# Designing a nanobody against a TusA family sulfurtransferase

The target is a sulfurtransferase TusA family protein from Intestinimonas.

Target sequence: MAVEIDAMGRACPMPVVLAKQALDGGERDVTVVVDNQIAVENLTRLAESQGMTAVSAPREGGFAVRITGERRAAP

Starting nanobody, numbered sequentially along the chain: QVQLQESGGGLVQPGGSLRLSCAASGSSIKYMLMGWYRQAPGKQRELVAAISAGGNPYYADSVKGRFTISRDNAKNTVYLQMNSLKPEDTAVYYCTAISYRPSAEYWGQGTQVTVSS

Predicted starting complex, target first:
């Protein structure tokens, strides 16, 4: 059900690209591990654009950004 | 479980073009993020281009407008069309594939691209 994506050491735009691919593939509980705050901000923005929630927390050497929820439903 | 084999590298003059191919075997690339990295002598490996499973391409600033990544899932192959080549593009180019269920990252052995007069 949940997936973890290791994006430590990956430059922009790879953390967001990997996360979006998982979300487009139907995943709804995705954690992305990153090593810089810009990636955290971009992942948060991605989650918001999808109507989902992003929560970040420290992880050894970086951050874990957990994206959860349902994508915004069509009317 | 995925093996990646690059081809199409070689020697080309500045301003020339090359098309790299990356043939995958062992498993389908249909659900994988595919990419190209390069490494010049004495430099760190850098992302050149990536293409998501859904077909959305991404490029490093240094190659935007000159390189085009594409995928053909039916042939299990990814391509990099390189136009307007510069000496600075000289490097070994590696094909990559990334999956997340299960989490895995695969690399080819690389193909040399040399841009010189």
């Amino acid at each position: 059900m949940a997936v973890e994506i290791d994006a430590m050491g990956r430059a922009c735009p790879m953390p967001v690209v990997l996360a979006k691919q998982a979300l487009d593939g139907g995943e709804r509980d995705v954690t992305v591990v990153v090593d810089n705050q810009i990636a955290v901000e971009n992942l948060t923005r991605l989650a918001e654009s999808q109507g989902m929630t992003a929560v970040s927390a420290p992880r050894e050497g970086g951050f874990a950004v957990r994206i959860t929820g349902e994508r915004r439903a069509a009317p | 479980q995925v093996q990646l084999q690059e081809s199409g590298g070689g020697l080309v003059q500045p301003g020339g073009s090359l098309r790299l191919s990356c043939a995958a075997s062992g498993s389908s690339i249909k659900y994988m993020l595919m990419g190209w990295y390069r490494q010049a002598p004495g430099k760190q490996r850098e992302l050149v281009a990536a293409i998501s499973a859904g077909g959305n391409p991404y490029y490093a600033d240094s190659v935007k407008g000159r390189f085009t990544i594409s995928r053909d899932n039916a042939k299990n192959t990814v391509y990099l069309q390189m136009n307007s080549l510069k000496p600075e593009d000289t490097a070994v180019y590696y094909c990559t594939a990334i999956s997340y269920r299960p989490s895995a990252e695969y690399w080819g052995q690389g193909t040399q691209v040399t841009v010189s007069s």

All structures and effects on binding described here come from computational prediction, not from measurement.

## The three CDR loops

What happens when the nanobody takes Y31T in CDR1 and Y100L in CDR3? The pair is predicted to diminish binding. Originally, Tyr31 only grazes the target's Gln21, while Tyr100 lies against its Val3, Ile5, Ala22 and Glu27. Both replacements are smaller and may leave surface uncovered, but the candidate has no reliable pose to confirm this.

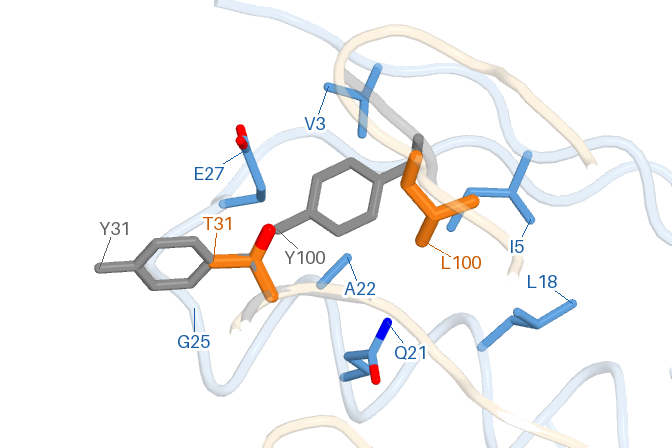
Y31T/Y100L overlaid on the earlier pose near Val3, Ile5, Ala22 and Glu27, with old side chains gray, new ones orange and target residues blue. In every panel, a dashed line is a polar contact in that particular model; the text counts only contacts that most of the models share.

Does E105D, which shortens an acidic side chain in CDR3, make a difference? Predicted binding is essentially unchanged. Aspartate forms the same salt bridge with the target's Arg10 as glutamate, suggesting that either length can deliver the charge. Glu105 stays.

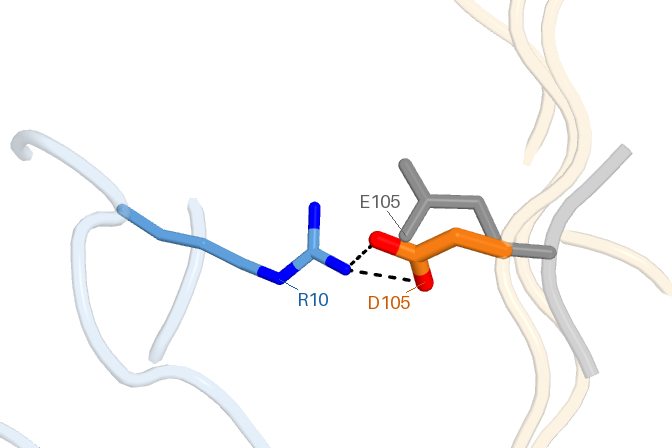
E105D beside the target's Arg10.

How does Y100L fare when paired with N56S in CDR2? This combination is predicted to diminish binding. Asn56 only brushes the target's Lys20, and the candidate cannot be docked with confidence. Suspicion falls on the lost Tyr100 ring, as in the first candidate, though neither tests that mutation alone.

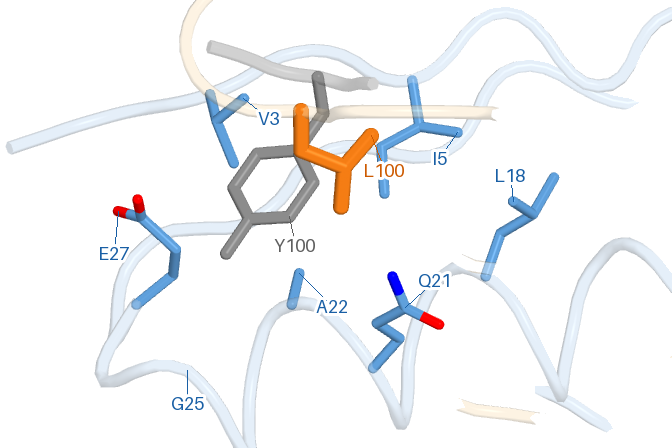
Y100L near the target's Val3, Ile5, Ala22 and Glu27.

## The helix face from Val17 to Asp24

What about Y31H/G54S, in CDR1 and CDR2? Together they are predicted to boost binding, and they become part of the best design so far. His31 skims the target's Gln21 much as tyrosine did, and Ser54 just reaches its Asp24, where glycine had no steady partner. The nanobody's Ala53 meanwhile stops packing against Gln21. These small shifts do not clearly explain the gain.

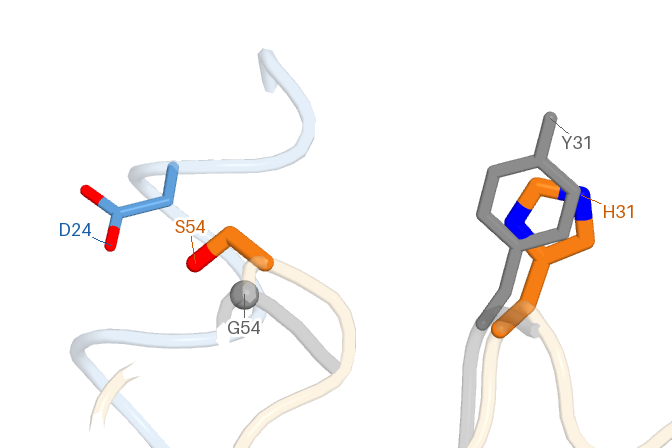
Y31H/G54S with the target's Asp24.

Can CDR1 take a polar side chain through L33Q? The mutation is predicted to diminish binding sharply. Leu33 rests on the target's Val17, Leu18 and Gln21, and has a backbone hydrogen bond to Gln21. With glutamine, no dependable pose emerges, plausibly because an amide is costly to bury against a largely hydrophobic patch.

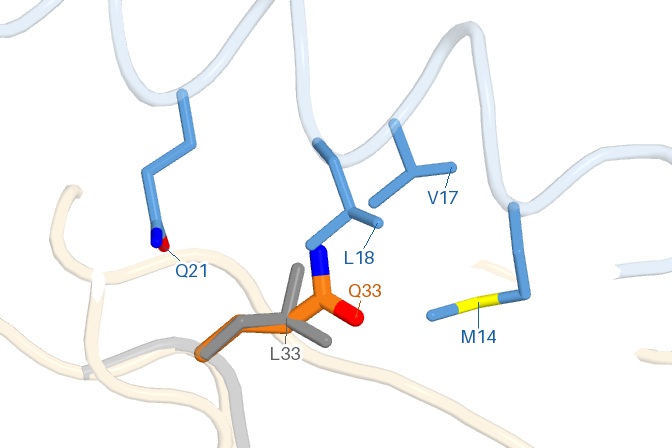
L33Q overlaid on the earlier pose, facing Met14, Val17, Leu18 and Gln21.

Would L33H, with its flat ring, suit that spot? It too is predicted to diminish binding greatly, and the placement is again uncertain. Histidine offers bulk, but its polar nitrogens and rigid shape probably match Val17 and Leu18 less well than leucine's branched hydrocarbon.

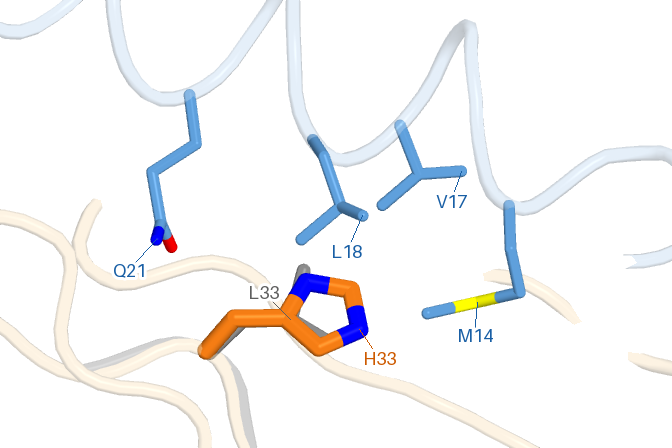
L33H overlaid on the earlier pose, facing Met14, Val17, Leu18 and Gln21.

What does S52V do in CDR2? It is predicted to boost binding and is carried forward. Serine hardly meets the target's Gln21, whereas valine packs against both Lys20 and Gln21, whose side chains have hydrocarbon stretches despite their polar tips. Elsewhere on the nanobody, Ser54 now nestles against Asp24 and hydrogen-bonds to it, and His31 gains a backbone hydrogen bond to Gln21 as Leu33 loses its own. Valine seems to help seat its neighbors.

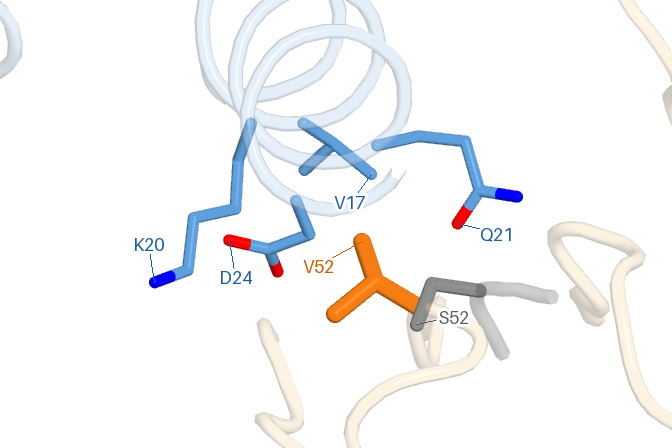
S52V among the target's Val17, Lys20, Gln21 and Asp24.

## CDR3 and CDR2 along the interface

How does CDR3 respond to I98W/E105N? The pair is predicted to diminish binding severely and yields no trustworthy pose. Ile98 had been packed against the target's Leu18, and Glu105 paired with its Arg10. Tryptophan may be too large, and neutral asparagine cannot form a salt bridge, so either could be responsible.

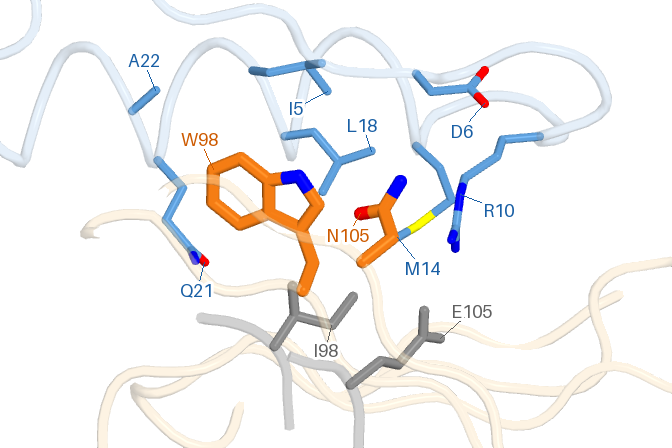
I98W/E105N near the target's Arg10, Met14 and Leu18.

What does N56S/Y100L do now that His31, Val52 and Ser54 are present? This time it is predicted to boost binding strongly, and both mutations are kept. Ser56 still grazes the target's Lys20 but gives up asparagine's faint contact with Asp24. In this background Tyr100 lies on Gln21, Ala22 and Glu27, and leucine retains the first two.

The contacts alone do not account for so large a gain. Perhaps the earlier mutations settle the nanobody where smaller side chains fit better. The same pair can evidently have opposite effects in different backgrounds.

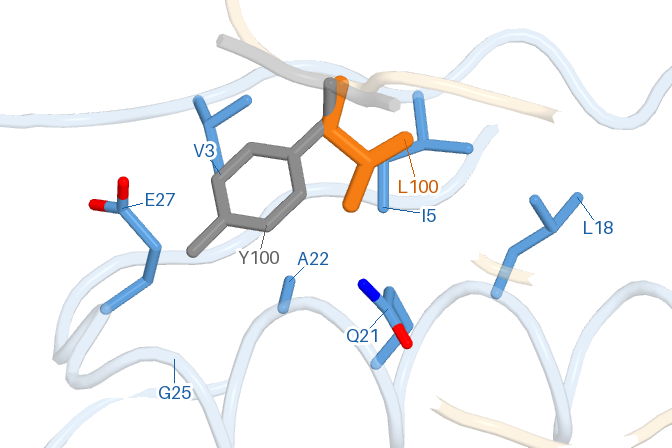
Y100L near the target's Ile5, Gln21, Ala22 and Glu27.

Suppose A50Y/L100Y enlarges a CDR2 residue and restores the CDR3 tyrosine? Binding is predicted to diminish steeply, with no convincing pose. The nanobody's Ala50 sits just within reach of the target's Met14 and Val17, where a ring may not fit. The candidate also gives up Leu100 against Gln21 and Ala22, so the two effects cannot be separated.

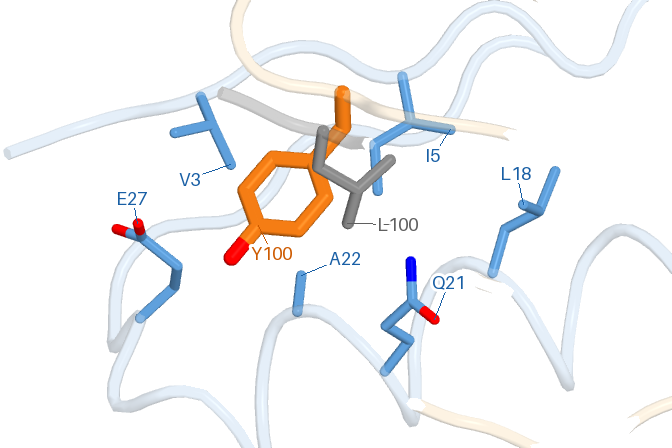
L100Y near the target's Gln21, Ala22 and Glu27.

What comes of S56E/I98V, which adds a charge and trims a hydrophobic side chain? The combination is predicted to diminish binding. Glu56 turns serine's glancing contact with the target's Lys20 into a salt bridge, but Val98 scarcely reaches the Leu18 that isoleucine packed against. A likely reading is that the new ion pair, competing with water, does not repay the lost packing.

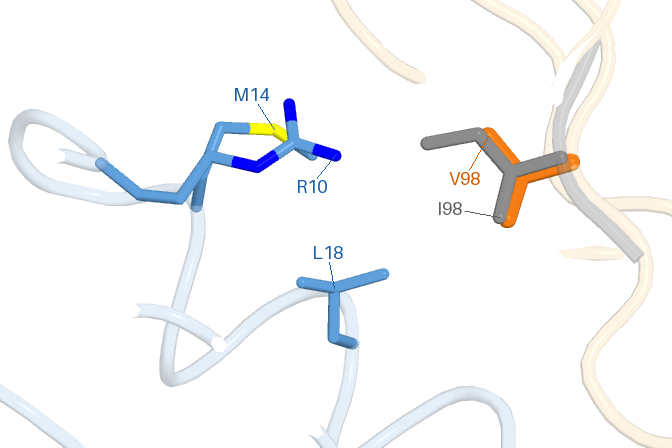
I98V with the target's Arg10, Met14 and Leu18.

## CDR1 and CDR2 against the helix

Is there room in CDR2 for A53V? The mutation is predicted to boost binding and joins the best design so far. Valine preserves alanine's backbone hydrogen bond to the target's Gln21 and adds packing against Gln21 and Asp24. In CDR3, Leu100 also comes to rest on the target's Ile5. Two extra methyl groups appear to fill available space without disturbing the backbone bond.

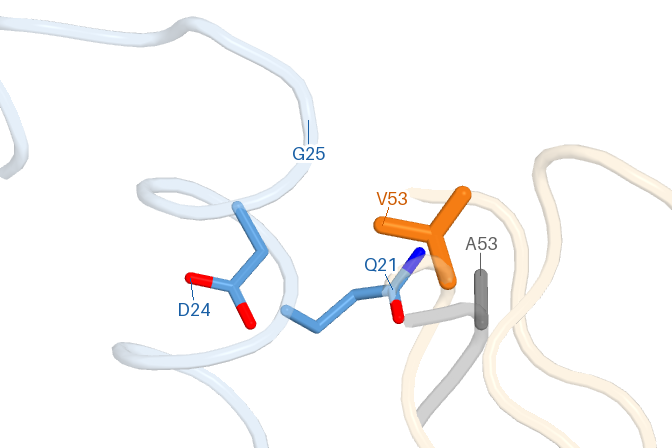
A53V beside the target's Gln21, Asp24 and Gly25.

With these mutations in place, what does L33S do? It is predicted to diminish binding heavily, leaving the pose in doubt. Leu33 still covers the target's Val17, Leu18 and Gln21, and small, polar serine would presumably leave a gap there.

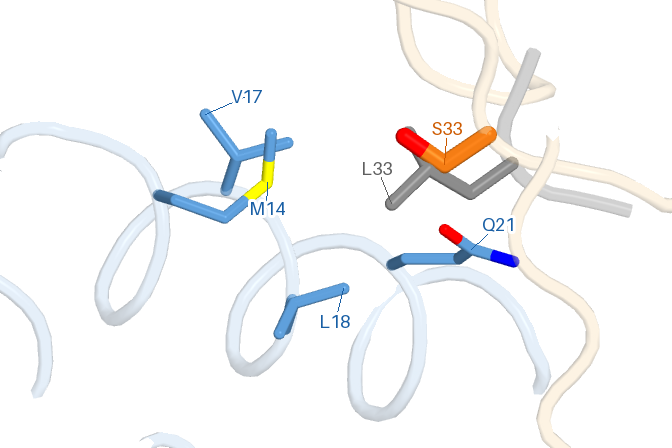
L33S facing the target's Met14, Val17, Leu18 and Gln21.

And L33N, which comes closer to leucine's shape? Again binding is predicted to diminish markedly, without a credible pose. Four polar replacements of different sizes now give the same result, which suggests that the patch at Val17 and Leu18 needs a nonpolar partner.

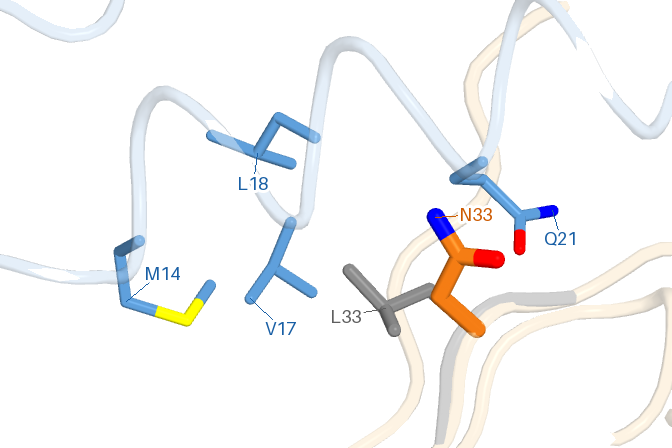
L33N overlaid on the earlier pose, facing Met14, Val17, Leu18 and Gln21.

## Around Lys20 and the target's N-terminus

What follows from shrinking two side chains with Y58S/R101G? The candidate is predicted to diminish binding drastically and has no well-defined pose. Tyr58 in CDR2 had covered the target's Val17 and Lys20. Arg101 in CDR3 had packed on Met1, hydrogen-bonded to the backbone of Ala2 and formed a salt bridge with Glu27. Serine and glycine are unlikely to replace these contacts, though the share of each loss is unknown.

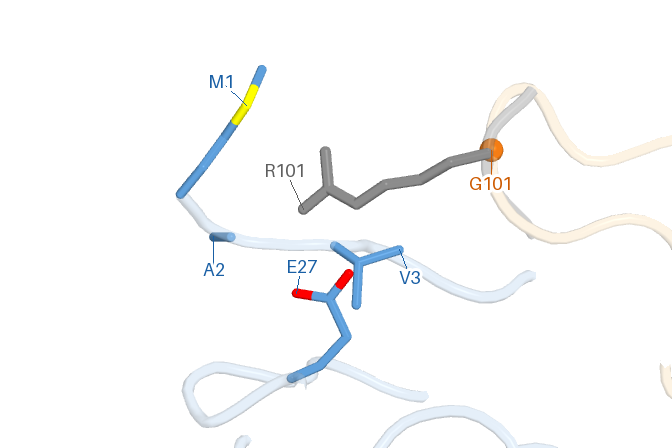
R101G overlaid on the earlier pose near Met1, Ala2, Val3 and Glu27.

How about enlarging two, with M32Y/V52L? This pair is predicted to diminish binding substantially. Met32 in CDR1 grazes the target's Gln21, while tyrosine finds no steady partner. Leu52 keeps valine's contacts and adds the target's Val17; the nanobody's Tyr37 also gains a hydrogen bond to Arg10, and its Tyr58 packs on Pro13.

However, His31 loses its backbone bond to Gln21, Val53 its packing on Asp24, and Ser54 its hydrogen bond to Asp24. The added bulk may tilt the nanobody away from that end of the helix.

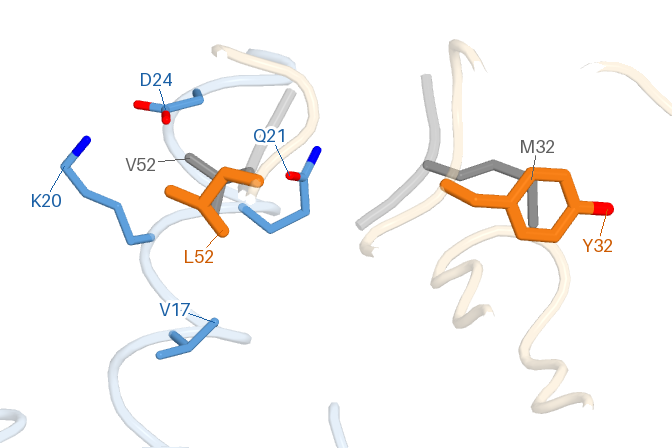
M32Y/V52L with the target's Val17, Lys20, Gln21 and Asp24.

What if Y58D places an acid near the target's Lys20? The mutation is predicted to diminish binding by a wide margin. Aspartate still touches Val17 and forms a salt bridge with Lys20, whereas tyrosine packed against both. The broad ring is probably worth more here than an ion pair, particularly with hydrophobic Val17 next to the charge.

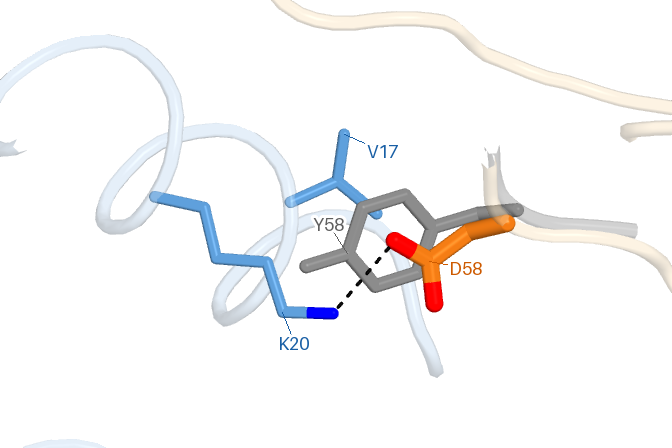
Y58D beside the target's Val17 and Lys20.

## The whole interface

The best design overall carries Y31H/S52V/A53V/G54S/N56S/Y100L. It is predicted to bind far better than the starting nanobody, and its interface is modelled with confidence.

Final sequence: QVQLQESGGGLVQPGGSLRLSCAASGSSIKHMLMGWYRQAPGKQRELVAAIVVSGSPYYADSVKGRFTISRDNAKNTVYLQMNSLKPEDTAVYYCTAISLRPSAEYWGQGTQVTVSS

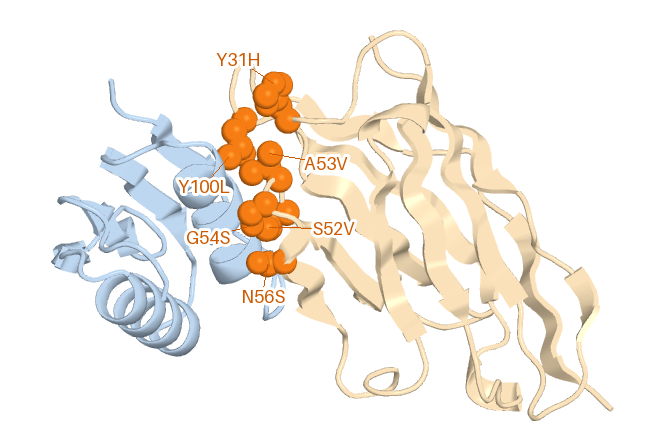
The final complex, with the target pale blue, the nanobody pale orange and side chains that differ from the start as orange spheres.

The predictions favor a binder that covers the target's hydrophobic helix face with well-fitted side chains: Leu33 on Val17 and Leu18, Ile98 on Leu18, the Tyr58 ring across Val17 and Lys20, and framework Leu47 on Pro13 and Met14. Further along, they favor compact valines at binder positions 52 and 53, packing around Lys20, Gln21 and Asp24. The backbones of His31 and Val53 hydrogen-bond to Gln21, and Ser54 bonds to Asp24.

In CDR3, the favored design places Leu100 against Ile5, Gln21 and Ala22, although the candidate introducing it gains only alongside Ser56 and after the changes at 31, 52 and 54. It retains Arg101 for the target's Glu27 and N-terminus, and an acid of either length at 105 appears to suit Arg10.

The predictions argue against polar residues at 33 and against trading packing for a salt bridge to Lys20. Extra bulk at 32, 50, 52 or 98 beyond the final residues also looks risky, though each was tested only as part of a pair.